Target: 50S ribosomal protein L7Ae from Clostridia, possibly a single domain of it: MGRPEKNNFSILGLCMRAGKLVTGAQAVEKSIKHGEGVLALIDAAASDGTKKAIHDACEYMQIEYAVLPEGALSRETGKANRMAAAVTDASFAKAIKKCLEQTKQSDTIEGCI
Starting binder, a minibinder and the first baseline: FFFHLKKELLAAIGDESRLDYVIRRIKDILRRASRRVRLRAYLMLAEVYIETDEGQDIINRVRN

Co-folded model of the target and the binder:
Amino acid sequence: MGRPEKNNFSILGLCMRAGKLVTGAQAVEKSIKHGEGVLALIDAAASDGTKKAIHDACEYMQIEYAVLPEGALSRETGKANRMAAAVTDASFAKAIKKCLEQTKQSDTIEGCI
Amino acid sequence: FFFHLKKELLAAIGDESRLDYVIRRIKDILRRASRRVRLRAYLMLAEVYIETDEGQDIINRVRN
């Protein structure tokens, strides 16, 4: 049985290859607070502390964020235990938001709604 | 250069042989080009993703 259409997050891999994706909860929080990150992505399995830290930084800086299905971020980056990422390019952020709209119901994009 | 390549890619949508040709050219650029040129190619692909419904398939094919 082949892998199903979970590759709908392939834009994240492209973003990383372009050098526009910061990964790791601490690095993501810094990126947002320094005005570099323009979209935050949080793994659904991230700890409550990680979710809160990134949420609070995004709210303060008025940055959008989204929750990704468990494992999607690690799968698309090829890096184990990556619970958070920040997109640092506006074009990639727009592309990733389009990807999220196409793959889900509307209730997983916090800050966009 | 990337403006014309993007136009070629968009025009190739719906024509599999043209699309395959353009994708192969993009993959060659990504393999051989400098870091700065590769960034420009990735940004072009992000634009195609935004502007088309076929963009996800195109990115998947470029990754492979």

Every structure and every outcome below comes from computation and reflects predicted interface quality; no experiment stands behind any of them.

What happens when an asparagine in the binder's last helix becomes proline? The first candidate carries the change p.Asn60Pro.

Result: it underperforms the baseline in silico, by a plain margin, and the baseline stays as it is. In the baseline, the binder's Asn60 hydrogen-bonds to the target's Ser10. For Pro60 the model offers no placement worth trusting. Proline has no side-chain group to replace that hydrogen bond and sits poorly within a helix, which probably explains the drop.

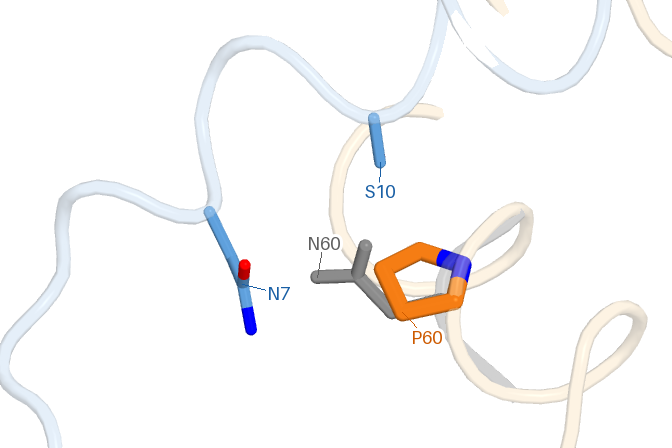
Binder change p.Asn60Pro, with the variant laid onto the earlier design's pose: old side chain gray, new one orange, and target residues Asn7 and Ser10 blue. The close-ups each come from a single predicted structure, whose polar contacts are dashed; the description keeps to bonds found in a majority of the models.

Tyr42 sits in the binder's third helix. How much does its hydroxyl matter? The candidate p.Tyr42Phe removes that group and keeps the ring.

Result: predicted affinity is far lower, so Tyr42 stays. In the baseline this tyrosine lies against the target's Leu14, Arg17 and Ala18. With Phe42, the prediction no longer settles on a reliable interface. Since the ring is retained, the missing polar hydroxyl is the likely culprit, although the listed contacts show only packing.

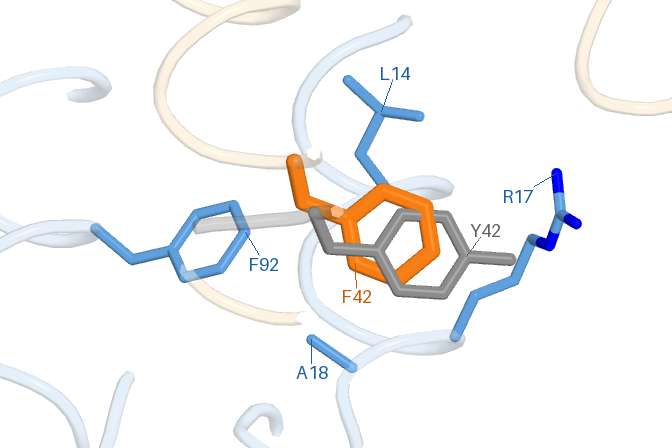
Binder change p.Tyr42Phe, shown with target residues Leu14, Arg17, Ala18 and Phe92.

Further along the same helix, can two neighbors change together? The candidate is p.Tyr49Met + p.Ile50Ala, which swaps an aromatic for a flexible chain and shortens an aliphatic one.

Result: the pair underperforms in silico by a large margin, and neither change is kept. The binder's Tyr49 covers the target's Ile11, Ala95, Lys98 and Cys99, while Ile50 rests on Lys94 and Ala95. The backbones of both residues also hydrogen-bond to Lys98. None of this is dependably reproduced in the variant. Lost side-chain bulk is a plausible reason, but the pair cannot say which residue matters more.

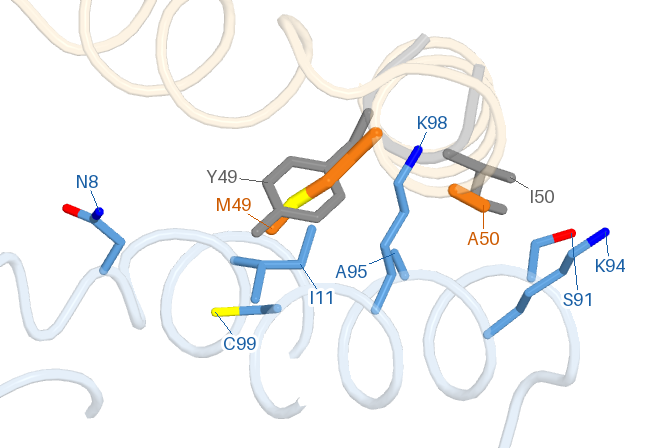
Binder changes p.Tyr49Met and p.Ile50Ala, shown with target residues Asn8, Ile11, Ser91, Lys94, Ala95, Lys98 and Cys99.

What if Ile50 alone is altered, and to something polar but uncharged? This candidate carries p.Ile50Asn.

Result: predicted affinity is essentially unchanged, and the baseline keeps its isoleucine. Asn50 still packs on the target's Lys94 and Ala95, and its backbone still bonds to Lys98. Its side chain adds hydrogen bonds to the backbone of Ser91 and Ala95. Elsewhere, the binder's Arg63 loses its packing on Ser10. The new polar contacts may simply offset the greasy surface given up.

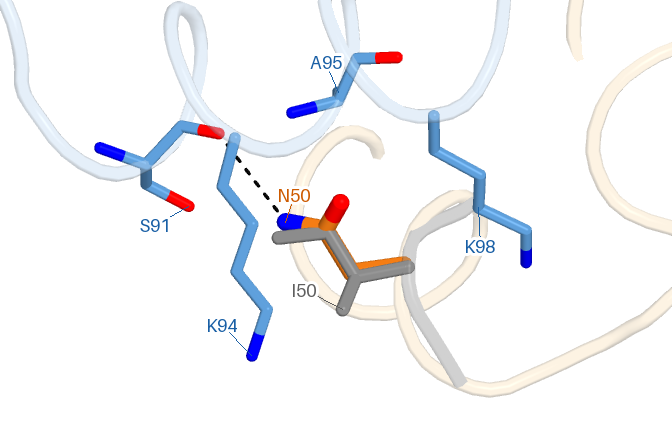
Binder change p.Ile50Asn, shown with target residues Ser91, Lys94, Ala95 and Lys98.

In the fourth helix, Gln56 faces the loop near the start of the target. Would a greasy side chain serve there? The candidate is p.Gln56Ile.

Result: it falls plainly below the baseline in silico, so Gln56 remains. The glutamine side chain hydrogen-bonds to the backbone of the target's Asn8 and packs on that residue. Isoleucine cannot form such a bond, and its modelled position is not dependable. A polar stretch of target seems to call for a polar partner.

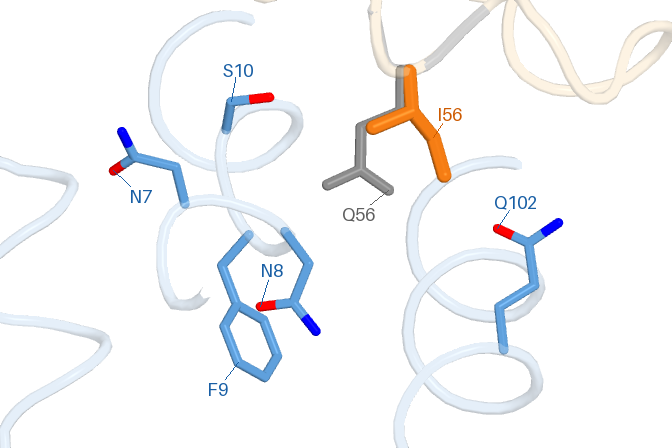
Binder change p.Gln56Ile, with the variant laid onto the earlier design's pose, shown with target residues Asn7, Asn8, Phe9, Ser10 and Gln102.

Back at position 42, what does a larger aromatic do? The candidate p.Tyr42Trp replaces the phenol ring with a bulkier indole.

Result: predicted affinity is far lower, and Tyr42 stays again. The tyrosine's packing on the target's Leu14, Arg17 and Ala18 gives way to an uncertain arrangement. Tryptophan is larger and lacks the hydroxyl, and either difference could contribute. Aromaticity alone evidently does not satisfy the prediction here.

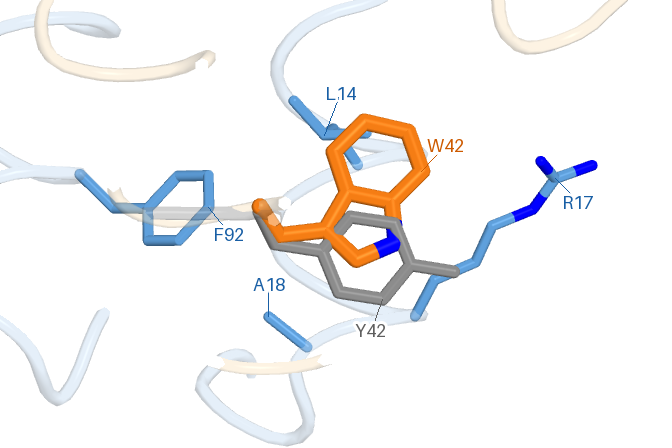
Binder change p.Tyr42Trp, with the variant laid onto the earlier design's pose, shown with target residues Leu14, Arg17, Ala18 and Phe92.

Two target lysines, Lys94 and Lys98, lie near the binder's Ile50. Does a negative charge suit them? The candidate is p.Ile50Glu.

Result: it underperforms the baseline in silico by a wide margin and is dropped. Ile50 packs on Lys94 and Ala95, and its backbone bonds to Lys98; with Glu50 the model cannot place the interface with assurance. Opposite charges alone would have suggested a gain. One possible reading is that a full charge is costly to bury beside Ala95, whereas neutral asparagine is tolerated.

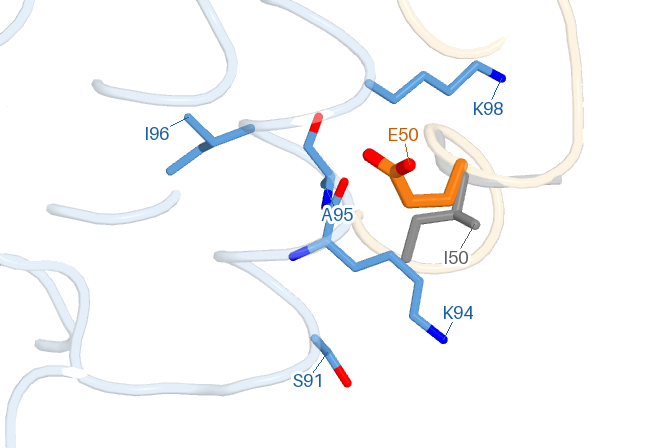
Binder change p.Ile50Glu, with the variant laid onto the earlier design's pose, shown with target residues Ser91, Lys94, Ala95, Ile96 and Lys98.

Leu45 is another third-helix residue. What follows if it, too, becomes acidic? This candidate carries p.Leu45Glu.

Result: predicted affinity is far lower, and the leucine is retained. In the baseline, the binder's Leu45 packs on the target's Leu14, one greasy side chain against another. The glutamate variant yields no interface the model is sure of. Placing a charge beside a hydrophobic leucine is a likely reason.

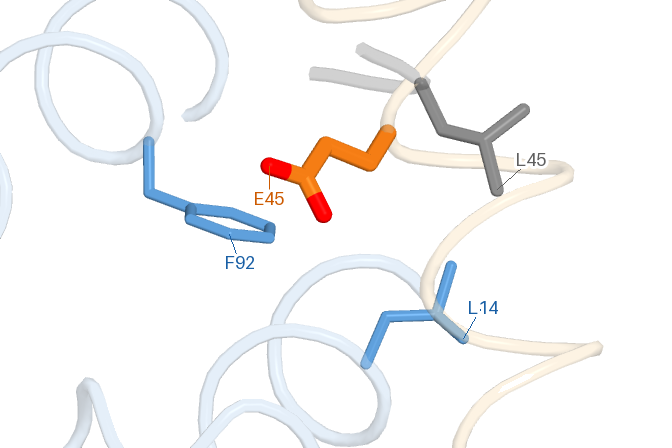
Binder change p.Leu45Glu, shown with target residues Leu14 and Phe92.

Can two arginines be replaced at once? The candidate p.Arg36Glu + p.Arg63Phe reverses a charge in the third helix and puts an aromatic near the end of the fourth.

Result: the pair does plainly worse than the baseline in silico, and both arginines stay. Arg36 has no steady contact with the target. Arg63 packs on the target's Ser10 and forms a salt bridge with Glu76, but also sits near the like-charged Arg17. Phe63 could not form that salt bridge, which may matter, yet the pairing leaves the cause open.

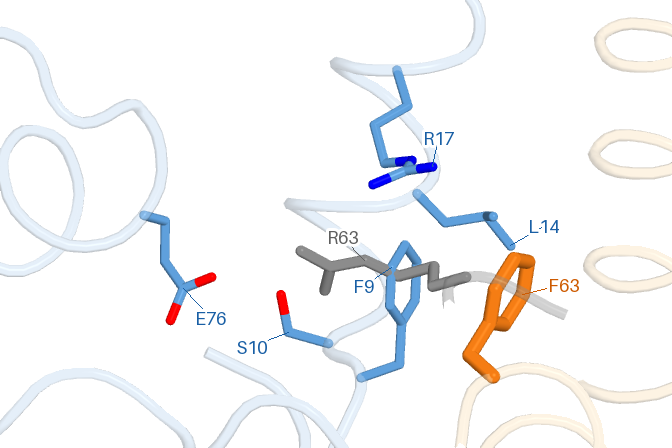
Binder change p.Arg63Phe, shown with target residues Phe9, Ser10, Leu14, Arg17 and Glu76.

What about a different pair, with position 42 made aliphatic and position 63 given a large aromatic? The candidate is p.Tyr42Leu + p.Arg63Trp.

Result: predicted affinity is plainly lower, so the baseline is untouched. Tyr42's packing on the target's Leu14, Arg17 and Ala18 and Arg63's salt bridge with Glu76 are no longer reliably modelled. Leucine, like phenylalanine and tryptophan before it, lacks tyrosine's hydroxyl. That fits the pattern at position 42, but the share due to Trp63 is unknown.

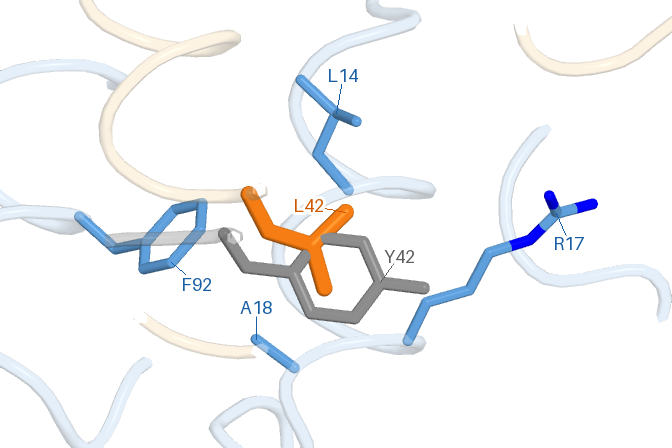
Binder change p.Tyr42Leu, shown with target residues Leu14, Arg17, Ala18 and Phe92.

Now position 63 by itself: what does a medium-sized aliphatic do there? The candidate carries only p.Arg63Leu.

Result: it outperforms the baseline in silico by a plain margin, and Leu63 is carried forward. Arg63's packing on Ser10 and its salt bridge with Glu76 disappear. In their place, Leu63 packs on the target's Leu14 and Arg17. Greasy contact with Leu14, without a second positive charge near Arg17, probably outweighs the lost salt bridge. The hydrogen bond from the binder's Gln56 to the backbone of Asn8 also drops out.

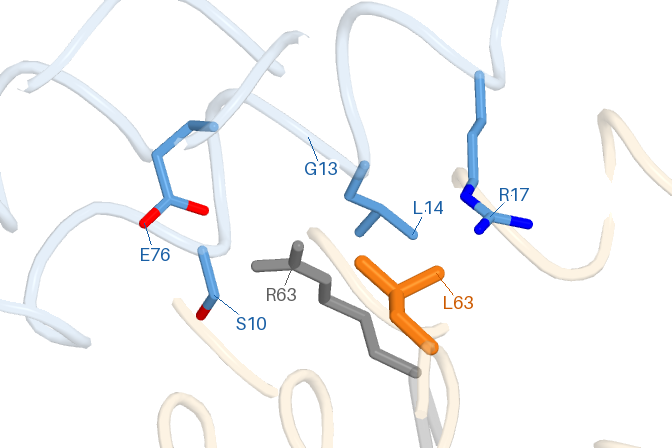
Binder change p.Arg63Leu, shown with target residues Ser10, Gly13, Leu14, Arg17 and Glu76.

With Leu63 in the baseline, attention moves to Leu43 in the third helix. What if it becomes an aromatic with a hydroxyl? The candidate is p.Leu43Tyr.

Result: predicted affinity is higher, plainly so, and Tyr43 joins the baseline. Leu43 packs only on the target's Phe92. Tyr43 keeps that contact, adds packing on Asp89 and Ser91, and hydrogen-bonds to Asp89. An aromatic ring for Phe92 and a polar group for Asp89 make a sensible match. A hydrogen bond between Gln56 and Asn8 is absent in the new model.

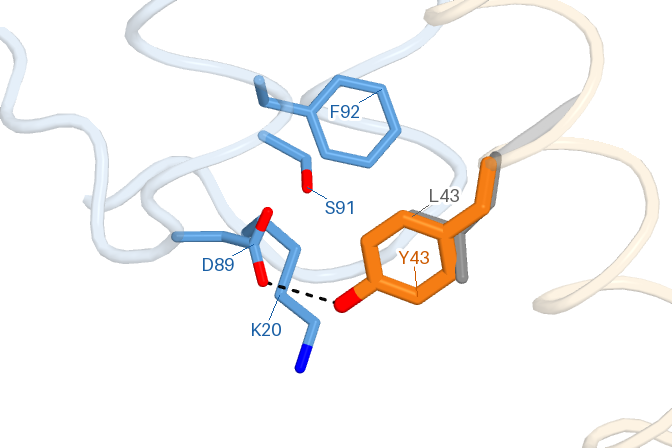
Binder change p.Leu43Tyr, shown with target residues Lys20, Asp89, Ser91 and Phe92.

Gln56 has already been tried as isoleucine. How does it fare as an acid of nearly the same size? This candidate carries p.Gln56Glu.

Result: it plainly outperforms the baseline in silico, and Glu56 is kept. In the current baseline, Gln56 hydrogen-bonds to the backbone of the target's Asn7 and packs on Asn8. Glu56 still packs on Asn8, also packs on Ser10, and hydrogen-bonds to both the backbone and the side chain of that serine. An acidic group is a strong hydrogen-bond acceptor, which may explain the gain.

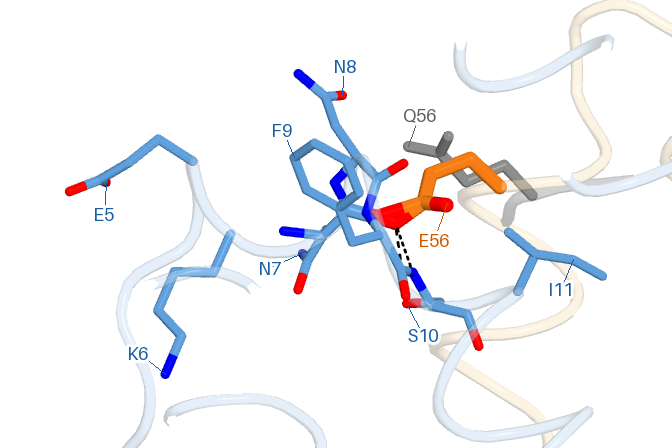
Binder change p.Gln56Glu, shown with target residues Glu5, Lys6, Asn7, Asn8, Phe9, Ser10 and Ile11.

Do residues without steady target contacts matter? The candidate p.Phe3His + p.Asp57Tyr alters one in the first helix and one in the fourth.

Result: predicted affinity is plainly higher, and both changes enter the baseline. Neither His3 nor Tyr57 gains a steady contact with the target, so the contacts do not explain the improvement. Nor can it be assigned to one change over the other.

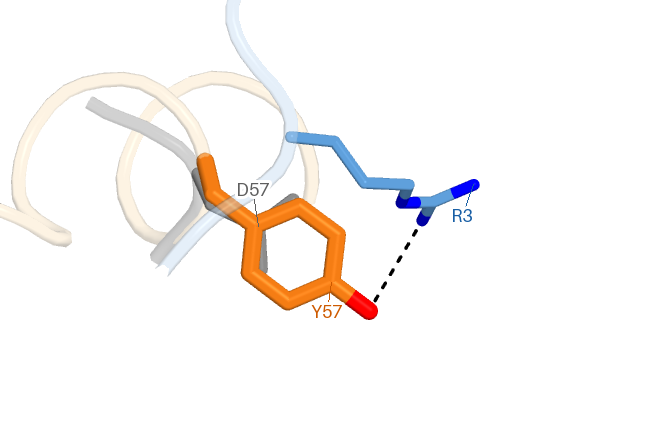
Binder change p.Asp57Tyr, shown with target residue Arg3.

Position 56 now holds glutamate. Could a small, greasy side chain take its place? The candidate is p.Glu56Val.

Result: it underperforms in silico by a large margin, and Glu56 stays. Valine cannot reproduce the glutamate's hydrogen bonds to the target's Ser10, and the model gives no firm arrangement for it. As with isoleucine earlier, the loss of polarity is the probable reason.

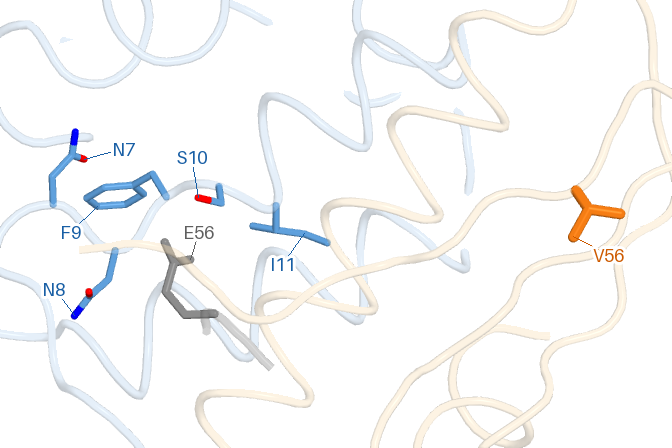
Binder change p.Glu56Val, with the variant laid onto the earlier design's pose, shown with target residues Asn7, Asn8, Phe9, Ser10 and Ile11.

Finally, what if position 56 becomes aromatic while position 63 becomes acidic? The candidate is p.Glu56Phe + p.Leu63Glu.

Result: predicted affinity is far lower, and neither change is kept. Glu56's hydrogen bonds to Ser10 are at stake, as is Leu63's packing on the target's Gly13, Leu14 and Arg17. The model recovers neither set convincingly. Exchanging polar for greasy at one site and greasy for charged at the other plausibly hurts both, but the pair cannot divide the blame.

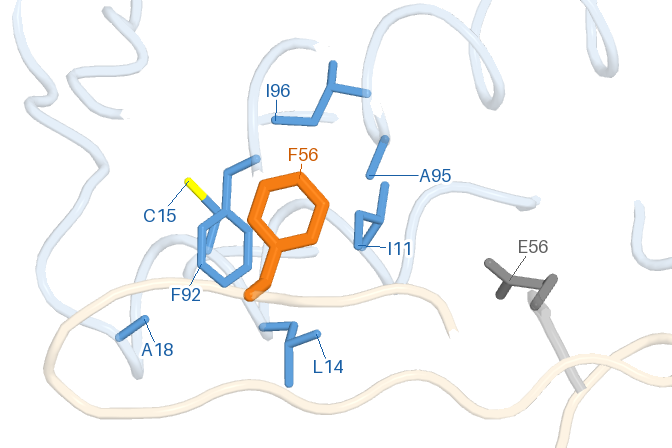
Binder change p.Glu56Phe, with the variant laid onto the earlier design's pose, shown with target residues Ile11, Leu14, Cys15, Ala18, Phe92, Ala95 and Ile96.

The best design overall is therefore the baseline carrying p.Arg63Leu + p.Leu43Tyr + p.Gln56Glu + p.Phe3His + p.Asp57Tyr. Its predicted affinity is far higher than that of the starting binder.

Final binder: FFHHLKKELLAAIGDESRLDYVIRRIKDILRRASRRVRLRAYYMLAEVYIETDEGEYIINRVLN

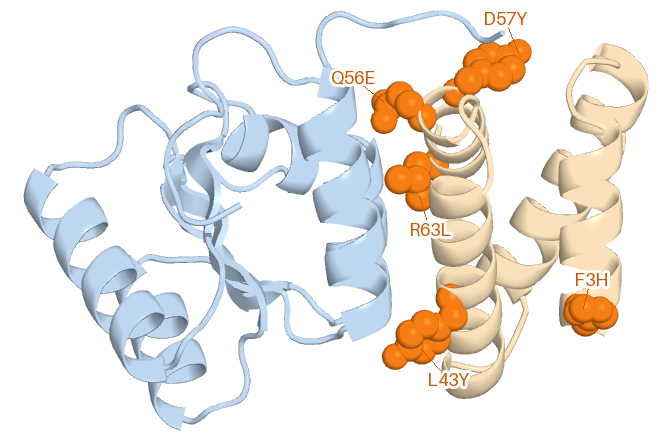
The whole final complex, with the target pale blue, the binder pale orange, and the side chains that differ from the start as orange spheres.

What does this target want from a binder? The predictions favor a third helix that is largely greasy but selectively polar. Tyr42 should stay tyrosine beside Leu14, Arg17 and Ala18, since every replacement tried scores lower, though leucine was tested only alongside another change. Leu45 should stay greasy against Leu14. Tyrosine at 43 suits Phe92 and Asp89 together. At 50, isoleucine and asparagine are predicted to be about equal, while glutamate is best avoided; Tyr49 is untested alone, so keeping it is the cautious choice.

In the fourth helix, position 56 needs a polar side chain, preferably glutamate, for Ser10, and greasy replacements are disfavored. Asn60 is better kept than turned into proline. Leucine is the favored choice at 63, near Leu14 and Arg17; phenylalanine, tryptophan and glutamate fare worse there, but only in combinations that leave their own effects uncertain. The gain from His3 and Tyr57 is a reminder that contacts do not account for everything.